# Side-chain requirements for a minibinder against a bacterial DUF4242 protein

The surface covered by the binder is a short loop of a bacterial DUF4242 domain-containing protein, together with the start of the following strand and the nearby N-terminus. It presents nonpolar and aromatic side chains bordered by acidic ones, and an 89-residue minibinder meets it with its second and third helices. Everything said here about binding derives from computed structures, not from measurement.

Target sequence: MAKFLVVHPVGKELTLEKATPVAKAVKAGSAVDAYWVRSWYAREEGKLYCEWDGEDAESVRQVLTEAAPDFPTEGVYKIEMMFSSEDFR

Starting binder sequence: SNKAAALLAMSDEELRAKARTYVEMHYRFIPSQGLESPEEVEVALRKFLAKLGITRYPDEDARELARAIFLGSEEAPELFARFIRKYGQ

Co-folded model of the target and the binder:
């Protein structure tokens, strides 16, 4: 399993109420080989950033296409390295 | 894509290692989705098998494998490997 960052250009008007049906569909459509972990919304940038676990980018795209076909996606980016401030003393 | 053909071409040792990976992917998926029963795990398992191209098997065998995965049985990887060997054609 690899980690992916998915970017959605959703605009500045997203609310939890508007996001809930899509989030429920994505959770229900998640698969053993690709599933959504958590998200961050940056209102000023109009972007939703989603963390995924997946076998590959195609597996992640497949869930998104099937569960949320009208939800705009800017990109699916494989995360090769992750750093924590705790790793540097 | 017919990933089952590639799996069946593996040695028994390679297939057992792959089956362990598949079982571990389900172990991560279960808490991620809040699955609380062998029946819910069976739904996830059947979707995953379909992605492998494995679609013809007795319901009882899928139920047995899903239960073994849900319970964390030590036999689950071997059971999964045998399932693929038997039904991957």
């Amino acid at each position: 399993m690899a980690k992916f960052l998915v970017v959605h250009p959703v605009g500045k008007e997203l609310t939890l109420e508007k996001a809930t049906p899509v989030a429920k569909a994505v959770k229900a459509g998640s698969a053993v080989d690709a599933y959504w972990v958590r998200s961050w919304y940056a209102r000023e940038e109009g972007k939703l950033y989603c963390e995924w676990d997946g076998e590959d980018a195609e597996s992640v795209r497949q869930v998104l296409t099937e569960a949320a076909p009208d939800f705009p996606t800017e990109g699916v980016y494989k995360i090769e390295m992750m750093f924590s401030s705790e790793d540097f003393r | 894509s017919n990933k089952a053909a590639a799996l069946l071409a593996m040695s028994d040792e390679e297939l057992r290692a792959k089956a362990r990976t598949y079982v571990e992917m389900h172990y991560r998926f279960i808490p991620s989705q809040g699955l609380e029963s062998p029946e819910e795990v069976e739904v996830a398992l059947r979707k995953f098998l379909a992605k492998l191209g494995i679609t013809r098997y007795p319901d009882e065998d899928a139920r047995e494998l899903a239960r073994a995965i849900f319970l964390g049985s030590e036999e689950a990887p071997e059971l999964f490997a045998r399932f693929i060997r038997k039904y991957g054609q």

Each mutant is built on, and compared with, the best design so far, called the baseline. Mutations always refer to the binder.

## 1. F29->M, F48->W and K51->L

In the starting design, F29 on helix 2 lies against the target's S30, A31, V32 and Y35. On helix 3, F48 touches target V32 and D33, and K51 forms a salt bridge with D33. Replacing all three is expected to reduce affinity greatly. The mutant cannot be placed reliably on the target. Leucine cannot form the salt bridge, and both phenylalanine sites change shape, but these effects are not separable.

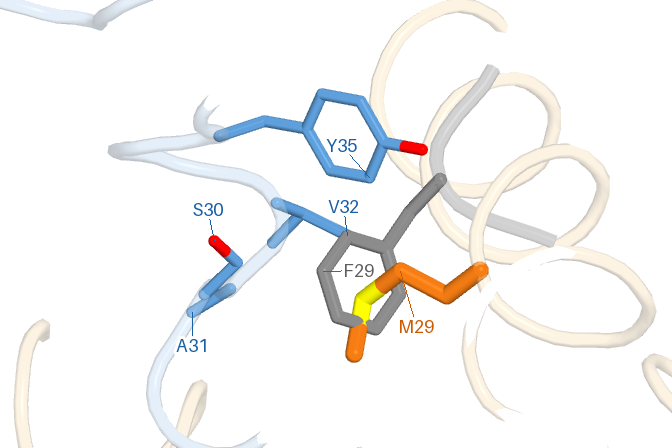
F29->M is shown with the old side chain in gray, the new one in orange, and target S30, A31, V32 and Y35 in blue. Throughout, dashed lines are the polar contacts of just the one model drawn; the description keeps to bonds found in a majority of the models.

## 2. M25->R, R28->F and F29->L

All three mutations lie on helix 2, where M25 contacts the target's M1, V32, D33 and E55, R28 contacts M1, and F29 covers the loop and Y35. The mutant is far inferior by the score and has no dependable binding orientation. Although arginine might seem suited to the nearby acids, it may fit poorly against the nonpolar M1 and V32; either of the other mutations could also be responsible.

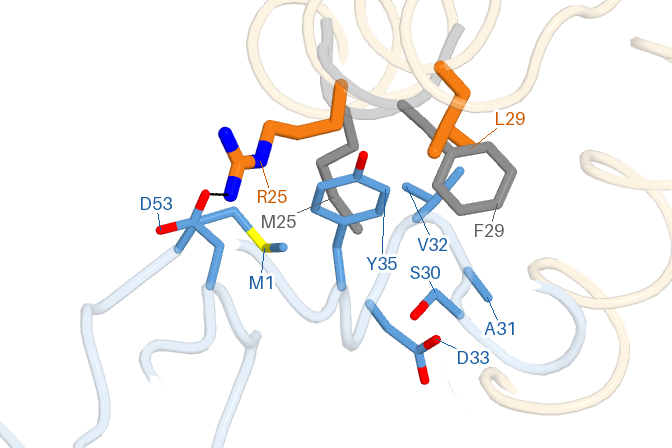
M25->R and F29->L appear with target M1, S30, A31, V32, D33, Y35 and D53.

## 3. M25->R, H26->E and S32->I

Binder M25 and H26 both touch the target's V32, while binder S32 rests against target Y35. A large reduction in affinity is expected, and the placement of the binder becomes uncertain. Two charged side chains now occupy positions beside a valine, plausibly at a cost in desolvation, though isoleucine may contribute as well.

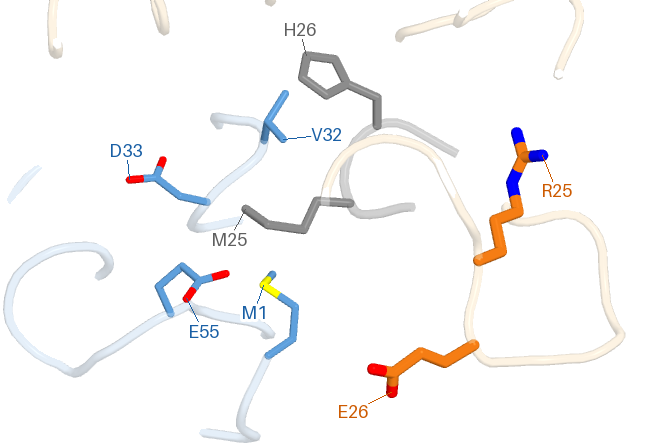
M25->R and H26->E are laid onto the earlier design's pose, beside target M1, V32, D33 and E55.

## 4. A44->L

A44, on helix 3, only grazes the target's V32. By the score, the leucine mutant is greatly inferior. L44 does make fuller contact with V32, so the contacts do not explain the result. The larger side chain may crowd its neighbours in the binder.

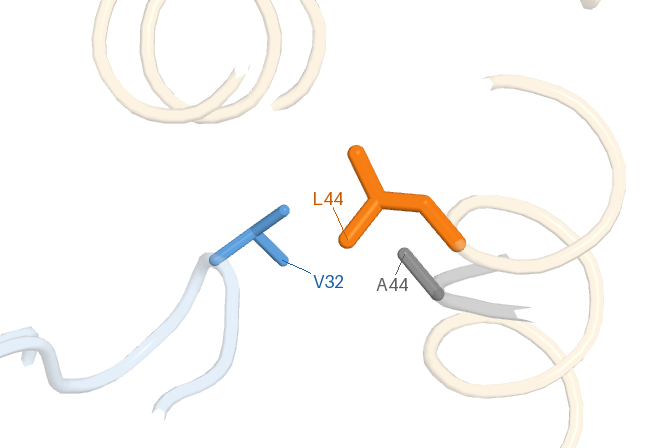
A44->L is drawn next to target V32.

## 5. H26->R

The histidine at position 26 lies against the target's V32. Arginine here is expected to reduce affinity sharply, and no credible complex emerges. Because this mutation stands alone, it suggests that a long, charged side chain is a poor substitute for a compact ring beside the valine.

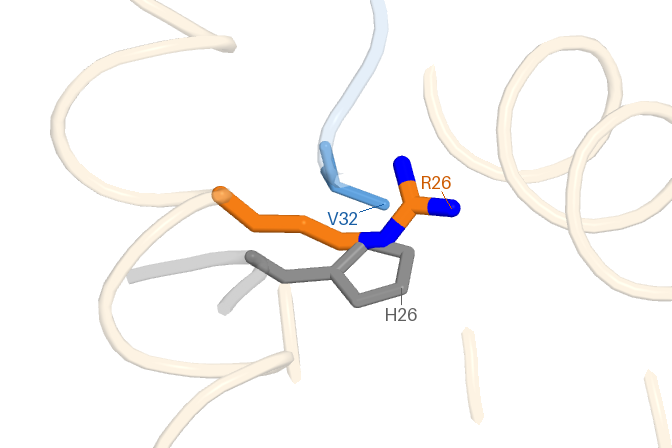
H26->R is shown beside target V32.

## 6. H26->N, Y27->R and I30->G

Of these helix 2 residues, only H26 keeps steady contact with the target, at V32. The combination proves far inferior by the score, with no well-defined docking. Asparagine removes the ring beside V32, and glycine tends to destabilize helices; either is a plausible cause, but neither is tested alone.

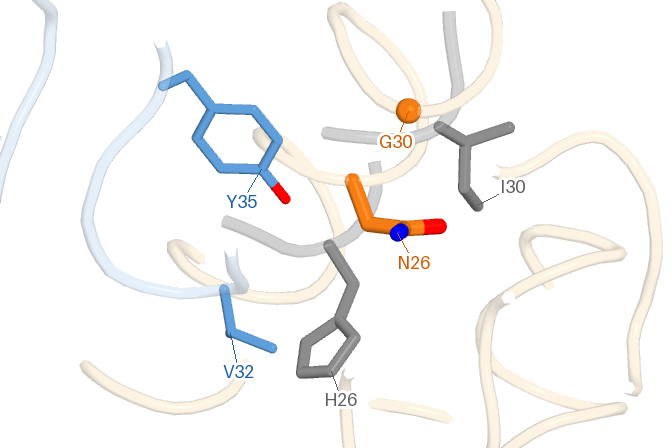
H26->N and I30->G appear with target V32 and Y35.

## 7. F29->V, K47->L and K51->R

F29 spans the target's loop and Y35, K47 on helix 3 brushes target A28, and K51 pairs with target D33. These mutations together are expected to reduce affinity substantially.

The binder shifts on the target. V29 keeps A31 and V32 but misses S30 and Y35, and L47 makes no lasting contact. R51 retains the salt bridge and hydrogen-bonds to target Q62. Binder M25 loses target D33 and E55, while binder T21 and Y22 reach target M1 and binder K3 pairs with target D56. The new contacts apparently fail to compensate for those lost.

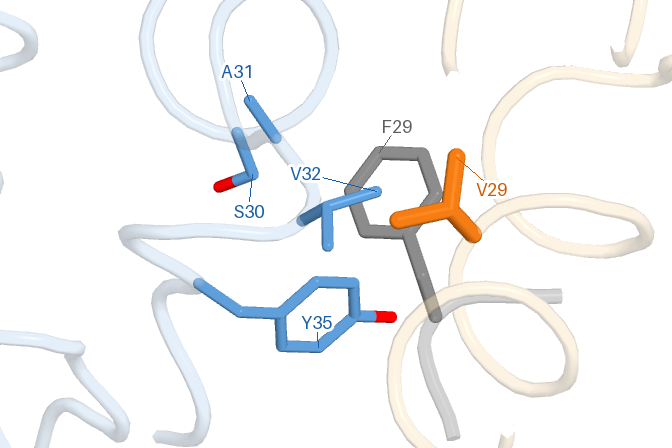
F29->V is drawn among target S30, A31, V32 and Y35.

## 8. F29->V

Here F29, which touches target S30, A31, V32 and Y35, is the only residue changed. The score again marks the mutant as far inferior. V29 contacts only A31 and V32, and the binder moves, drawing M25 away from target D33 and E55. Binder K3, K18 and T21 find new partners in target S59, E55 and M1, respectively. Valine alone is thus enough to displace the modelled binder, probably because it is too short to bridge the loop and Y35.

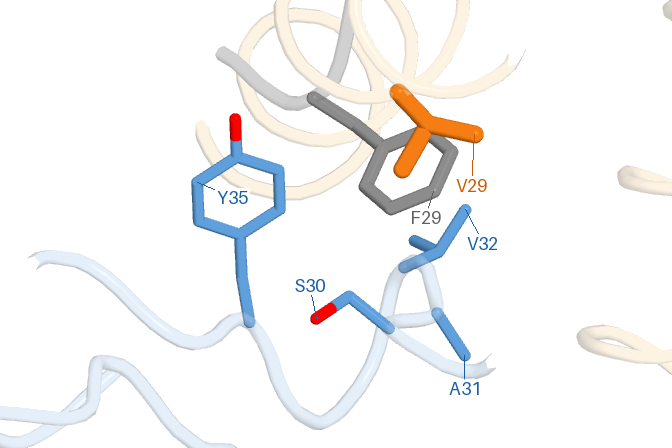
The single mutation F29->V is shown with target S30, A31, V32 and Y35.

## 9. F29->K

Lysine replaces the phenylalanine that covers the target's S30 to V32 and Y35. Affinity is expected to be much reduced, and the binder's position is unresolved. Lysine has length but no flat face, and its charge would have no acidic partner among these residues.

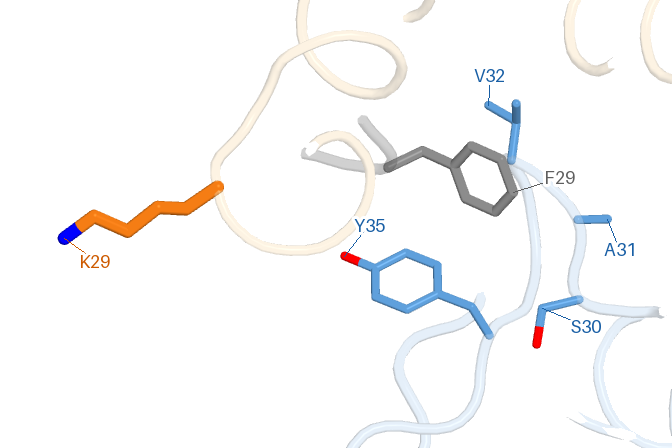
F29->K is laid onto the earlier design's pose, near target S30, A31, V32 and Y35.

## 10. F29->T, Q33->M and K51->S

Alongside F29 on the target's loop and K51 on its D33, this mutant alters Q33, a helix 2 residue in light contact with target K27, S30 and Y35. It is inferior by a wide margin in score and yields no trustworthy pose. Threonine resembles valine in shape and may share its shortcoming, while serine gives up the salt bridge. Methionine's effect cannot be distinguished.

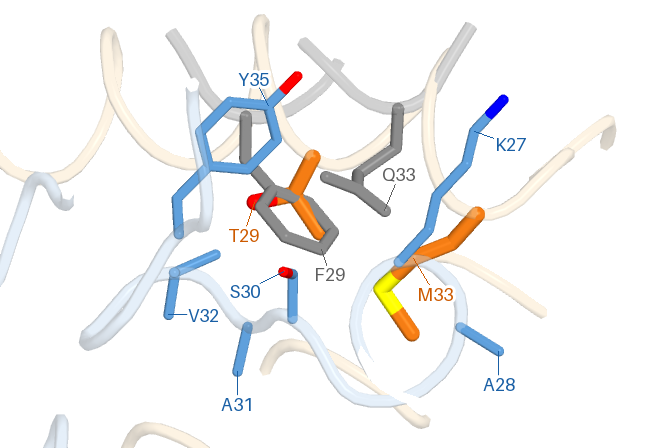
F29->T and Q33->M appear with target K27, A28, S30, A31, V32 and Y35.

## 11. R28->W, F29->W and K47->V

R28 touches the target's M1, F29 its loop and Y35, and K47, marginally, its A28. The expected effect is a large reduction in affinity. No orientation is predicted with confidence. Adjacent tryptophans may be too bulky here, so aromatic character at position 29 does not guarantee a fit, although tryptophan is not tested there alone.

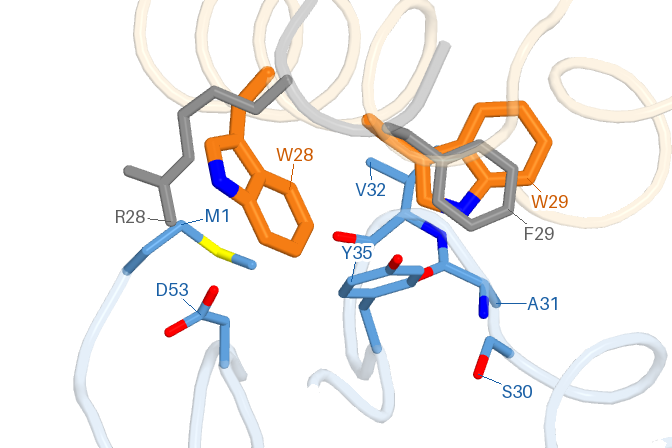
R28->W and F29->W are shown with target M1, S30, A31, V32, Y35 and D53.

## 12. Y27->R

Y27 belongs to helix 2 but has no persistent contact with the target. Arginine at this position is expected to enhance affinity, and the mutant becomes the baseline. R27 also stays clear of the target, so direct contacts offer no explanation; an effect on the binder's own helices is possible. The result suggests that H26->N, I30->G or both account for the loss in mutant 6.

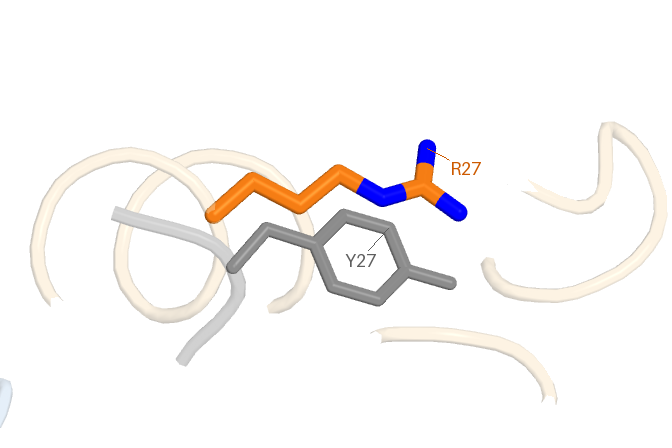
Y27->R is shown with no target residue close enough to be drawn.

## 13. H26->Q, R28->Y and K47->Y

In the new baseline, H26 rests on target V32, R28 skims target M1 and Y35, and K47 skims target A28 and S30. This mutant is far inferior by the score, and its docking is indeterminate. As with every other mutant lacking H26, loss of the ring beside V32 may be the cause, but the tyrosines could also interfere.

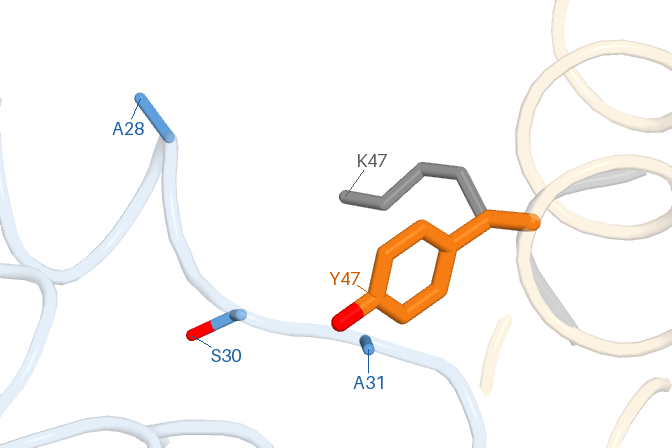
K47->Y is laid onto the earlier design's pose, beside target A28, S30 and A31.

## 14. K47->R

K47 sits at the rim of the interface, just within reach of the target's A28 and S30. Arginine is expected to leave affinity essentially unchanged, and the baseline is kept. R47 touches only A28, and lightly. Such a peripheral site probably makes little distinction between two long, basic side chains.

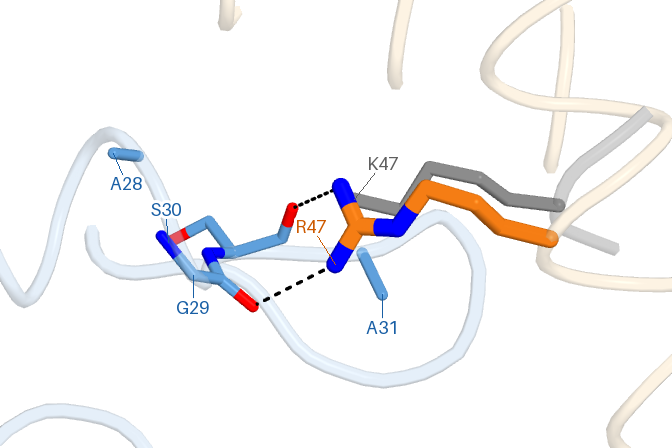
K47->R is drawn with target A28, G29, S30 and A31.

## 15. K51->R

K51 supplies the salt bridge to the target's D33. By the score, the arginine mutant is about level with the baseline and does not replace it. R51 preserves the bridge, touches target A31 and hydrogen-bonds to the backbone of target S59. Elsewhere, binder K47 gains a hydrogen bond to the backbone of target A28, while binder Q33 loses one that the baseline makes to the backbone of target W36. Gains and losses may cancel, with either basic residue able to serve D33.

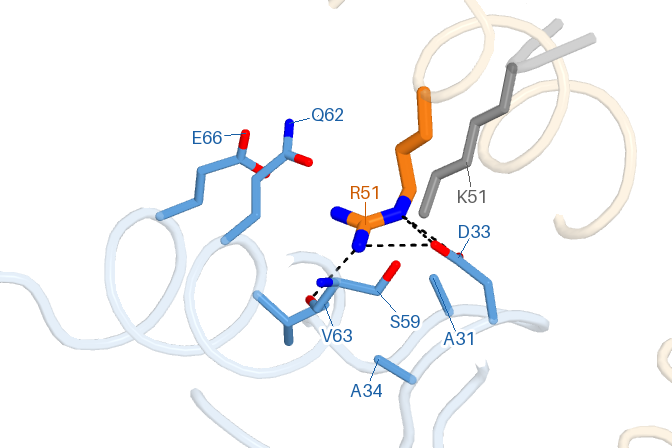
K51->R appears with target A31, D33, A34, S59, Q62, V63 and E66.

## 16. P31->A, K47->R and T55->E

Neither P31, in helix 2, nor T55, in a loop, steadily contacts the target, and K47 only grazes target A28 and S30. The mutant is superior by the score, and all three mutations pass into the baseline.

Binder A31 and E55 remain away from the interface, and R47 keeps the same light contacts. However, the backbone of binder Q33 gains a hydrogen bond to target K27. Removing a proline may regularize helix 2 and so position Q33, but that mutation is not isolated. K47->R made no appreciable difference alone, which points toward the other two or to their combination with it.

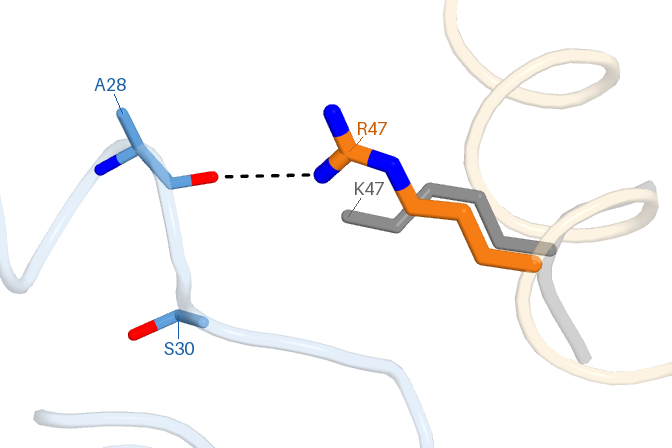
K47->R is shown beside target A28 and S30.

## 17. M25->Q, S32->Q and F48->Y

M25 lies among the target's M1, V32, D33 and E55, binder S32 touches target Y35, and F48 now contacts only target V32. These polar substitutions are expected to reduce affinity greatly.

Q25 keeps M1 and hydrogen-bonds to target E55 but leaves V32 and D33. Q32 touches Y35 and V37 and bonds to the V37 backbone, while Y48 moves from V32 to D33. Binder Y22 reaches V32, but binder Q33 loses its hydrogen bonds to target K27 and W36. The new polar contacts seem a poor exchange for these bonds and the original nonpolar cover of V32, though no single mutation can be blamed.

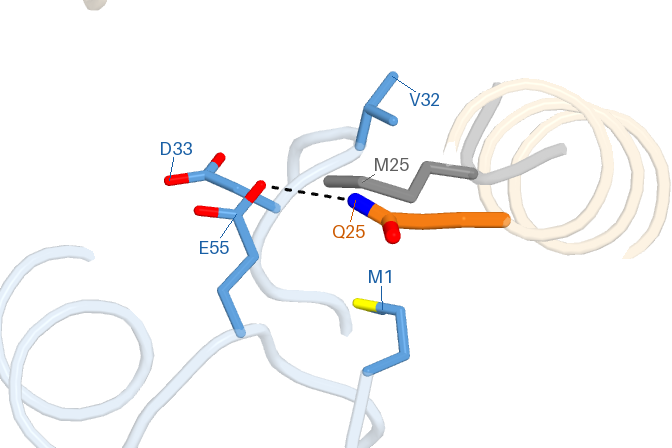
M25->Q is drawn among target M1, V32, D33 and E55.

## 18. F29->L

Leucine is a nonpolar substitute for the ring that contacts target S30, A31, V32 and Y35. The score finds this mutant far inferior, and the baseline stands. L29 retains A31, V32 and Y35 but misses S30, and the backbone hydrogen bond from binder Q33 to target K27 disappears. As with valine and lysine, the likely deficit is phenylalanine's broad, flat shape, which hydrophobicity alone does not replace.

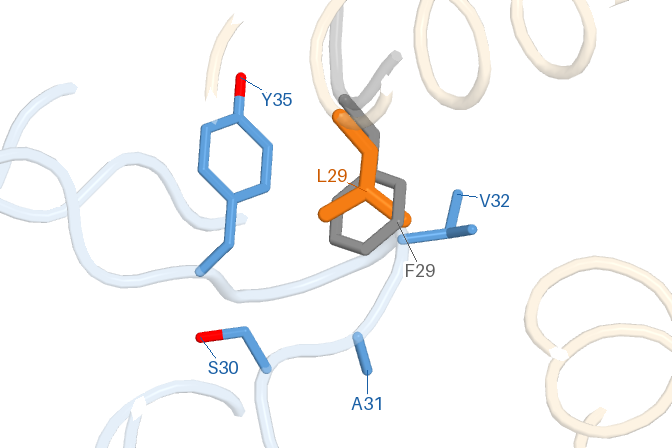
F29->L appears with target S30, A31, V32 and Y35.

## The resulting design and the target's preferences

The best design overall is mutant 16, carrying Y27->R, P31->A, K47->R and T55->E. It is far superior to the starting design by the score, and its interface is predicted with confidence.

Final binder sequence: SNKAAALLAMSDEELRAKARTYVEMHRRFIASQGLESPEEVEVALRRFLAKLGIERYPDEDARELARAIFLGSEEAPELFARFIRKYGQ

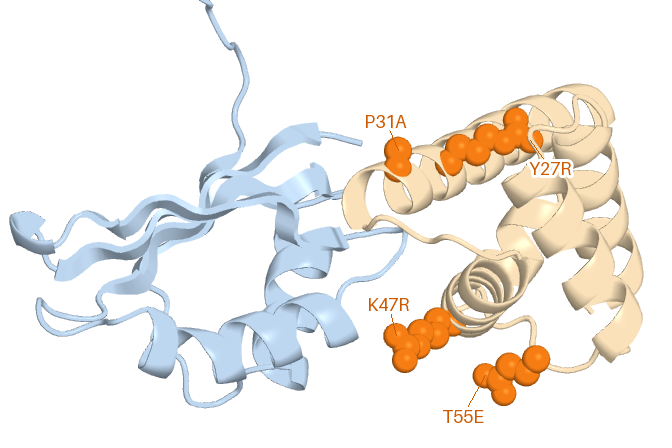
The whole final complex is shown with the target in pale blue, the binder in pale orange, and side chains that differ from the start as orange spheres.

The predictions favor phenylalanine at binder position 29, spanning the target's S30 to V32 and Y35, and histidine at 26, beside target V32; single mutations support both choices. They also favor retaining nonpolar M25 and F48 around V32, a small serine at 32 against Y35, and Q33 with its hydrogen bonds to target K27 and W36, although these positions are varied only in combination. Lysine or arginine at 51 can pair with target D33, and either is tolerated at 47.

The changes to avoid are aliphatic or charged replacements for F29, arginine at 26, leucine at 44 and, less certainly, added polarity around target V32. More contacts do not necessarily improve the outcome. The predicted gains come from keeping the central contacts intact while changing binder residues that touch the target lightly or not at all.